# A nanobody on the helical face of a Prevotella protein

The surface this nanobody covers is mostly helical: neighbouring tyrosines, a leucine and some alanines, bordered by glutamates. It belongs to a DUF4248 domain-containing protein from an unclassified Prevotella.

Target sequence: MKNLEIRIYGKRELARLYFPKTKTEKGALNNLKLWIKGNTELTEALLACGRAKCAQRYFPEEVTLIIYYLGEP

Starting binder: EVQLVESGGGTVQPGGSLRLSCEVSGTSFSIYGAGWDRQAPGKQRELVATIYRSGNTNYADSVKGRFAISRDKDKNTVYLEMNNLKPEDTAVYYCDVLVRYRSTGRFAISWGQGTQVTVSS

A model of the two together, with the target as the first chain:
Amino acid sequence: MKNLEIRIYGKRELARLYFPKTKTEKGALNNLKLWIKGNTELTEALLACGRAKCAQRYFPEEVTLIIYYLGEP
Amino acid sequence: EVQLVESGGGTVQPGGSLRLSCEVSGTSFSIYGAGWDRQAPGKQRELVATIYRSGNTNYADSVKGRFAISRDKDKNTVYLEMNNLKPEDTAVYYCDVLVRYRSTGRFAISWGQGTQVTVSS
Repeated sequence: MKNLEIRIYGKRELARLYFPKTKTEKGALNNLKLWIKGNTELTEALLACGRAKCAQRYFPEEVTLIIYYLGEP
Repeated sequence: EVQLVESGGGTVQPGGSLRLSCEVSGTSFSIYGAGWDRQAPGKQRELVATIYRSGNTNYADSVKGRFAISRDKDKNTVYLEMNNLKPEDTAVYYCDVLVRYRSTGRFAISWGQGTQVTVSS
């Protein structure tokens, strides 16, 4: 089974799963941020999610949205 | 809670066509995406096709050009047109939806019970 567990992830932690060959965590996170930003529907769904923006983490509902729109890593 | 009812499965010869339907019902929800997964005996479930609120679609490489997903906005129904069917398309097909419940504000993915598609020579 390769399904990603739905839980809280560090944003860098999740980014490394999506971009395991990117040499730095900063680079992987930038790649993930750009991919999310480029998906207008995902961006709109994340805004509708209503979670606070202050965390370095994705909450479980945000992770659900990310894997639905971008696919599993 | 939403309810998903799949229909339209059956047995066809190779090269045949089928149309799957998935009716989504319930109270106080919004659909953010809908699609189809399939699982053949002894294999992992795989994504087949997805349609989003914008109308954008995504397909597994194995079905591109043969399958078409669409949706009836008025009926909360999602369709999968399957053409040029092959024995390797034999599987149970599950409708999936990404919903947001108005009562809790939470997002969830729900699946139906599945409908059998068999392609036999």

All structures and effects here come from computation, not experiment. Numbering runs sequentially along each chain, without an antibody scheme. Each step makes replacements in the working design, the best binder so far.

## The binding loops around target Glu41 and Tyr68

Q: What do Gly33 to Phe, Gly35 to Asp and Ser54 to Glu do to binding?

A: They are predicted to impair it severely. Originally, the binder's Gly33 backbone hydrogen-bonds to target Tyr68, Gly35 grazes that ring, and Ser54 hydrogen-bonds to target Glu41. The variant has no reliable placement, possibly because of crowding at Tyr68 and repulsion between the glutamates.

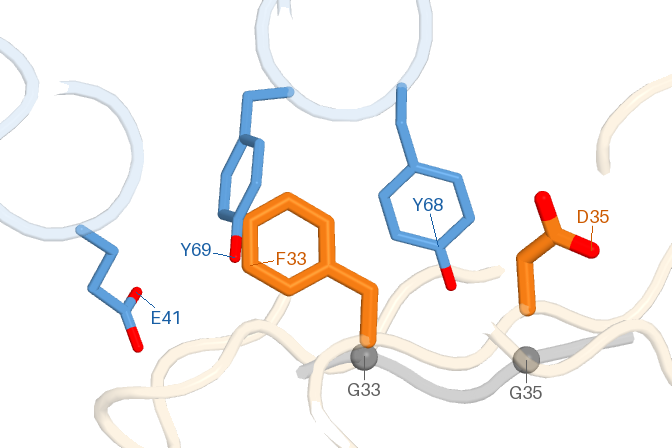
Gly33 to Phe and Gly35 to Asp laid onto the earlier pose, with old side chains gray, new ones orange, and target Glu41, Tyr68 and Tyr69 blue. The close-ups each come from a single predicted structure, whose polar contacts are dashed; the text follows the consensus of the predictions, so the two can differ.

Q: Are Tyr32 to Arg, Ser54 to Trp and Asn56 to Lys worth making?

A: Probably not; predicted binding falls sharply. Binder Tyr32 normally rests on target Ala45, while Ser54 bonds to target Glu41 and Asn56 brushes it. No convincing complex emerges. Tryptophan may be too bulky for serine's place, though its effect is not isolated.

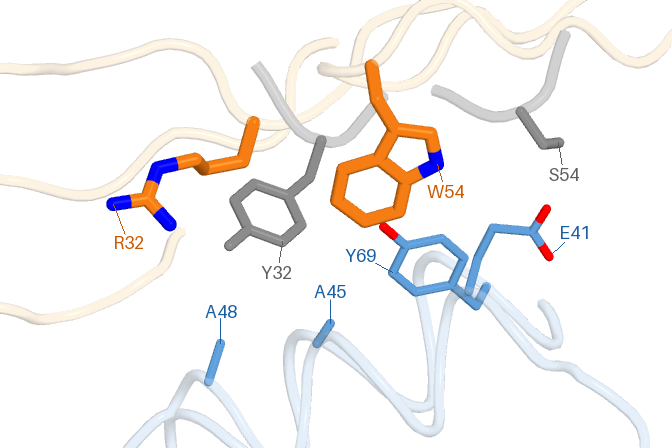
Tyr32 to Arg and Ser54 to Trp near target Glu41 and Ala45.

Q: Do Gly33 to Met and Leu98 to Tyr favour binding or disfavour it?

A: They strongly disfavour it in the prediction. Binder Leu98, in CDR3, nestles against target Leu65, Tyr68 and Tyr69, and Gly33 meets Tyr68 from CDR1. Enlarging both may overfill this space, and the variant's position is uncertain.

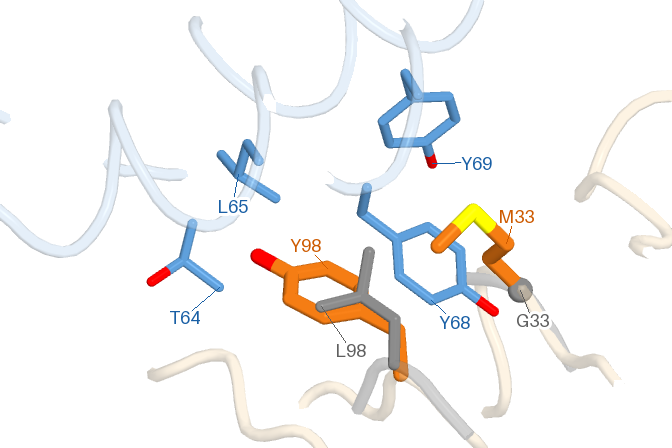
Leu98 to Tyr and Gly33 to Met laid onto the earlier pose, beside target Leu65, Tyr68 and Tyr69.

Q: How do Tyr32 to Leu, Arg53 to Ile and Ile109 to Leu affect binding?

A: Modelled binding is much weaker. In the starting binder, Tyr32 touches target Ala45, the Arg53 backbone bonds to target Glu41, and Ile109 lies against target Thr64 and Tyr68. Without a dependable model of the new contacts, the cause stays open.

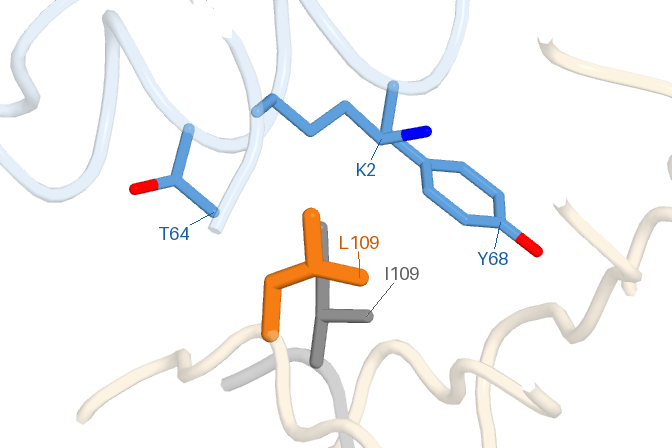
Ile109 to Leu with target Lys2, Thr64 and Tyr68.

Q: Would Tyr52 to Phe with Leu98 to Phe pay off?

A: Probably not; a large loss is predicted. Binder Tyr52 leans on target Glu41 and shares target Tyr68 and Tyr69 with Leu98. One replacement removes a hydroxyl, while the other adds a rigid ring that may not fit. The variant cannot be placed confidently.

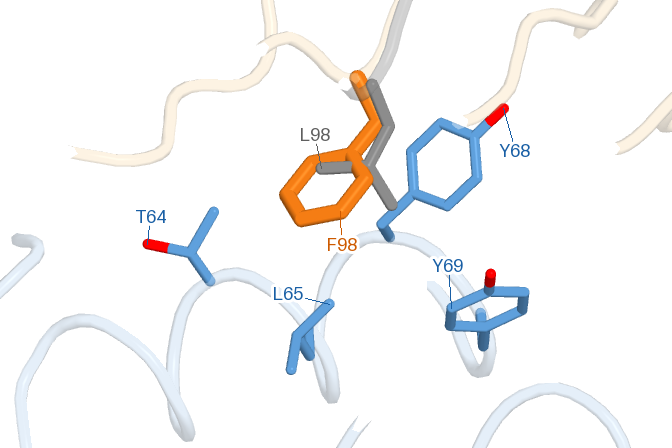
Leu98 to Phe among target Leu65, Tyr68 and Tyr69.

Q: Do Ala34 to Val, Thr50 to His and Asn56 to Arg help binding or hinder it?

A: They help greatly, by prediction, and all three enter the working design. Binder Val34 keeps the backbone hydrogen bond to target Tyr68, and His50 sits against that ring as threonine did. Arg56 lies along target Glu41 and forms a salt bridge where asparagine hardly reached, although binder Ser54 loses its backbone bond there. Charge pairing or a snugger fit around Tyr68 could explain the gain.

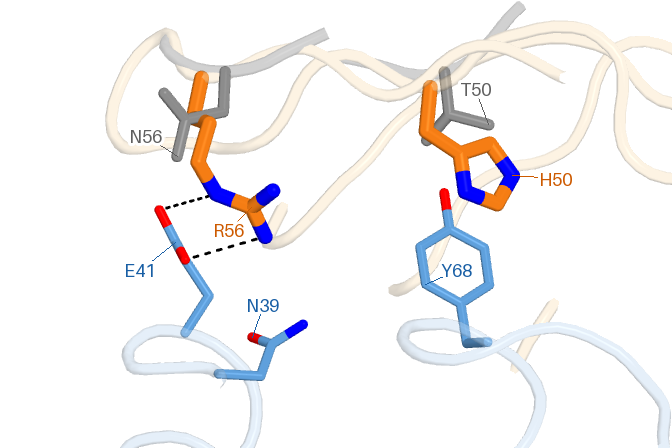
Asn56 to Arg and Thr50 to His with target Asn39, Glu41 and Tyr68.

## CDR2, CDR3 and the bordering glutamates

Q: What happens to binding with Arg56 to Asn, Arg106 to Asp and Ile109 to Gly?

A: It is expected to drop steeply, and no clear pose emerges. The binder gives up its salt bridge to target Glu41 and the side chain covering target Thor64 and Tyr68. It also puts an acid where Arg106 skimmed target Glu61. Any of these could hurt.

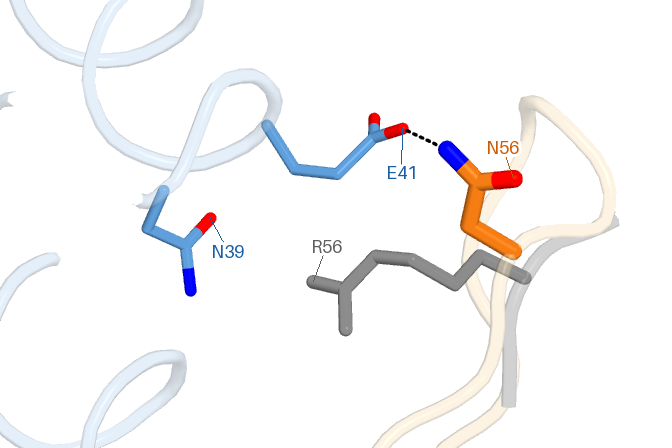
Arg56 to Asn beside target Asn39 and Glu41.

Q: Is Tyr52 to Phe with Gly105 to Lys worth it?

A: Probably, yes. A gain in binding is predicted, and both are carried forward. Binder Phe52 stays against target Tyr68 and Tyr69, and Lys105, like the glycine, only grazes target Glu61.

Elsewhere, binder Gln44 and Asn58 gain hydrogen bonds to the backbones of target Asn3 and Tyr69, respectively. Ser54 recovers its backbone bond to target Glu41, while Arg56 loses its salt bridge. The benefit may come from this resettling, which also points to Leu98 to Phe as the problem when Phe52 first appeared.

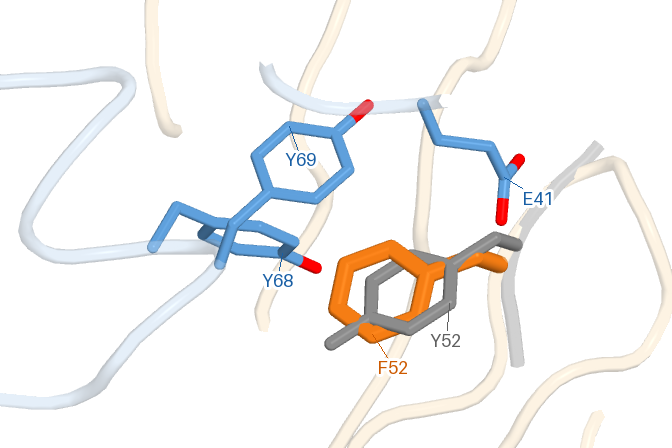
Tyr52 to Phe with target Glu41, Tyr68 and Tyr69.

## Facing the target's tyrosine pair

Q: Do Gly33 to Ala and Phe52 to Thr favour binding?

A: They heavily disfavour it, as modelled. Binder Ala33 keeps its backbone bond and adds contact with target Tyr68, but Thr52 leaves the tyrosines to hydrogen-bond with target Glu41. Binder Gln44 and Ser54 lose bonds, and Arg106 approaches the like-charged target Arg51. The new polar contact seems a poor trade for the ring.

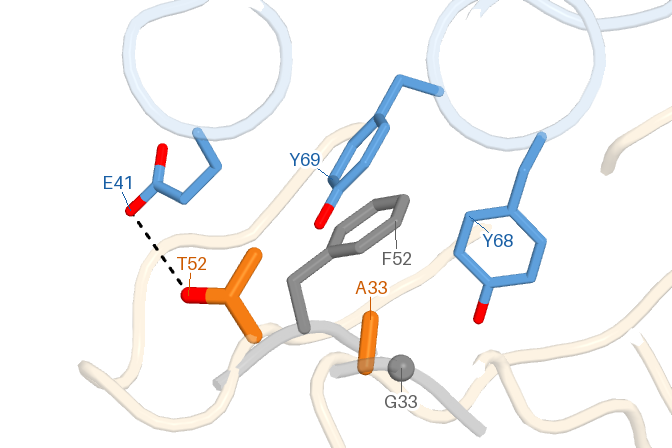
Phe52 to Thr and Gly33 to Ala near target Glu41, Tyr68 and Tyr69.

Q: What is the effect of Gly33 to Arg, Phe52 to Met and Ser54 to Asn?

A: Predicted binding suffers badly, with no trustworthy pose. The binder loses its ring against the target tyrosines and its hydroxyl at target Glu41, and arginine may find little room beside target Tyr68.

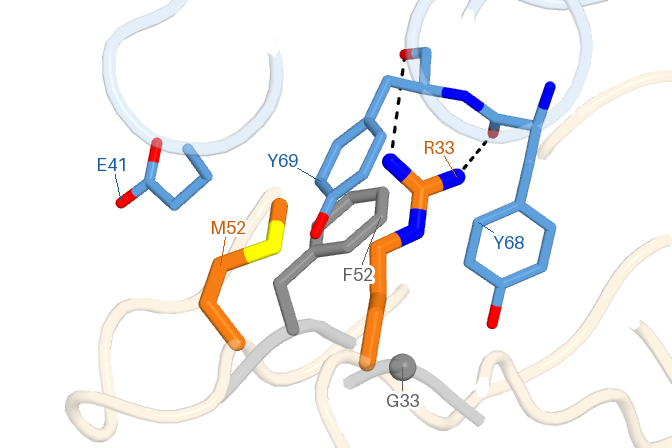
Gly33 to Arg and Phe52 to Met with target Glu41, Tyr68 and Tyr69.

Q: Are Phe52 to Leu, Asn58 to Asp and Leu98 to Met worthwhile?

A: Probably not; computed binding falls a long way. Binder Leu52 still reaches both target tyrosines and adds target Glu41, but Asp58 loses the bond to target Tyr69 and Met98 slips off that residue. Binder Asp96 also releases target Tyr68. A looser hold on the pair is the likely cost.

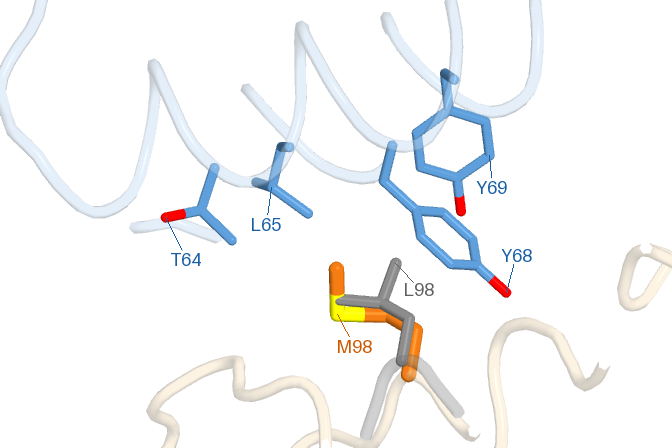
Leu98 to Met beside target Leu65, Tyr68 and Tyr69.

Q: Do Val34 to Thr and Leu98 to Tyr work for binding or against it?

A: Strongly against, in the prediction, and the complex is left unresolved. Binder Val34 bonds to target Tyr68 through its backbone, which threonine could also do. Suspicion therefore falls on the large ring in Leu98's hydrophobic niche.

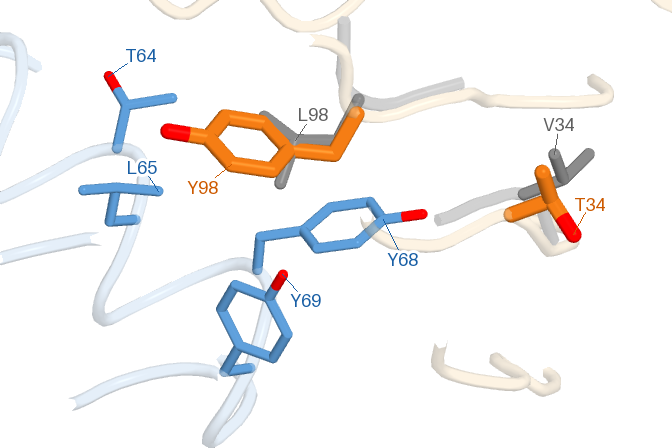
Leu98 to Tyr and Val34 to Thr near target Leu65, Tyr68 and Tyr69.

Q: What do Val97 to Ile and Leu98 to Phe do to binding?

A: They are expected to weaken it greatly. Binder Val97 scarcely meets target Tyr68, whereas Leu98 fits against it and its neighbours. The new contacts are uncertain, but an aromatic ring at 98 again accompanies a loss.

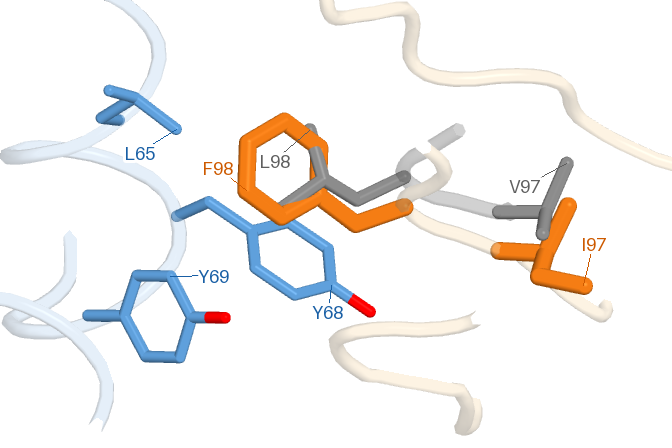
Leu98 to Phe and Val97 to Ile with target Leu65, Tyr68 and Tyr69.

Q: Is there anything to gain from Gly35 to Thr and Leu98 to Gln?

A: Probably not; predicted binding plunges, and no pose is convincing. Glutamine brings a polar amide to the greasy spot by target Leu65, and threonine adds bulk where glycine just brushed target Tyr68. Either could be responsible.

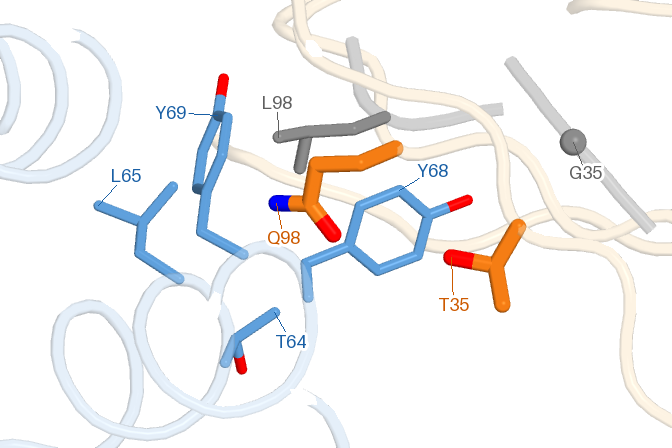
Leu98 to Gln and Gly35 to Thr beside target Leu65, Tyr68 and Tyr69.

Q: Do Phe52 to Ile and Arg56 to Leu favour binding or disfavour it?

A: They are predicted to disfavour it. Binder Ile52 keeps target Tyr69 but trades Tyr68 for Glu41, and Leu56 loses arginine's faint touch on target Gly38, Asn39 and Glu41. Binder Asn58 drops its bond to Tyr69, and Arg106 nears target Arg51. Isoleucine apparently cannot span the tyrosines as the ring does.

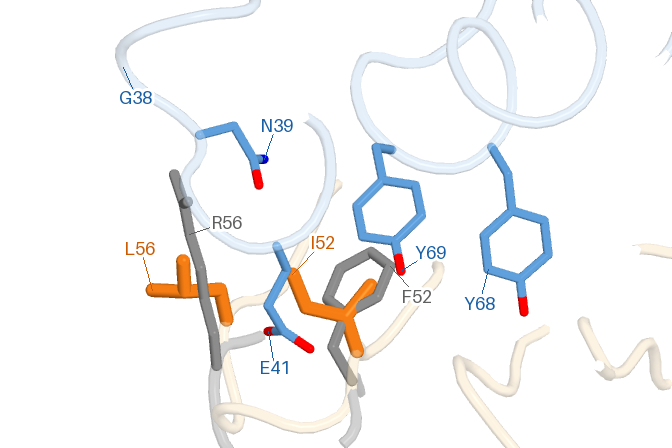
Phe52 to Ile and Arg56 to Leu with target Asn39, Glu41, Tyr68 and Tyr69.

## CDR3 and the patch around target Leu65

Q: How does binding respond to Leu98 to Ala, Phe107 to Tyr and Ile109 to Asn?

A: It is computed to be far weaker. Binder Phe107 ordinarily sits among target Ala45, Ala48, Cys49, Glu61 and Leu65. Adding a hydroxyl there, shrinking Leu98 and making position 109 polar plausibly erodes CDR3's hydrophobic face, though the variant cannot be reliably placed.

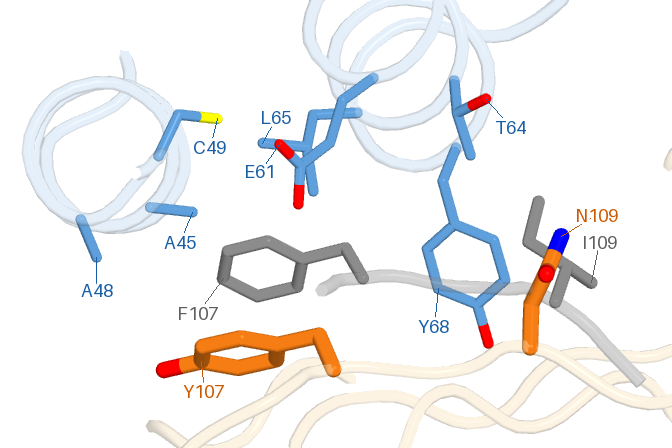
Phe107 to Tyr and Ile109 to Asn laid onto the earlier pose, with target Ala48, Thr64, Leu65 and Tyr68.

Q: Would Phe52 to Val and Phe107 to Leu be worth it?

A: Probably not; a steep fall in binding is predicted, with no dependable pose. Both side chains stay hydrophobic, but may be too small to cover the target tyrosines and the patch beside target Leu65.

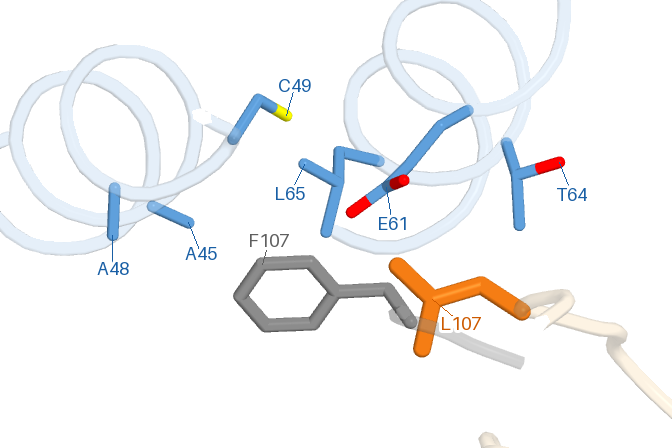
Phe107 to Leu among target Ala45, Ala48, Cys49, Glu61 and Leu65.

## The whole interface

The best design carries Ala34 to Val, Thr50 to His, Tyr52 to Phe, Asn56 to Arg and Gly105 to Lys. It is predicted to bind far better than the start, with moderate confidence in the modelled interface.

Final binder: EVQLVESGGGTVQPGGSLRLSCEVSGTSFSIYGVGWDRQAPGKQRELVAHIFRSGRTNYADSVKGRFAISRDKDKNTVYLEMNNLKPEDTAVYYCDVLVRYRSTKRFAISWGQGTQVTVSS

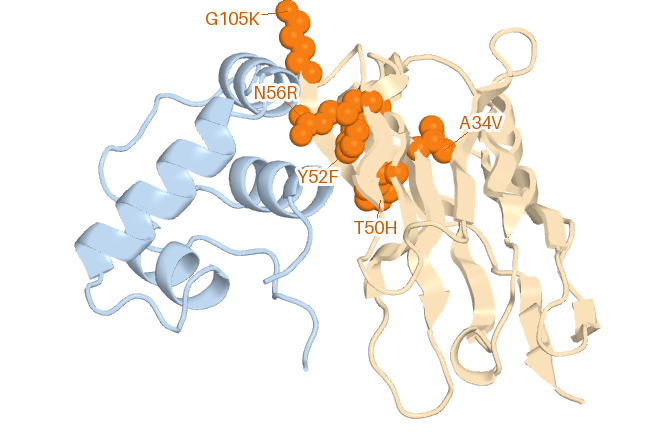
The final complex, with the target pale blue, the binder pale orange and side chains that differ from the start as orange spheres.

The predictions favour a binder that surrounds target Tyr68 and Tyr69, using backbone hydrogen bonds from positions 33 and 34, polar bonds from His50, Asn58 and Asp96, an aromatic ring at 52 and leucine at 98. Binder Phe107 and Ile109 extend the hydrophobic cover. At the edges, binder Ser54 bonds to target Glu41, Arg100 to target Ala48 and Arg106 to target Glu61, while framework Gln44 and Arg45 meet the target's N-terminus.

They disfavour added bulk at binder positions 33, 35 and 54, loss of the ring at 52, and every tested substitute for Leu98, Phe107 or Ile109. Because replacements always come in groups here, each of these preferences remains an inference.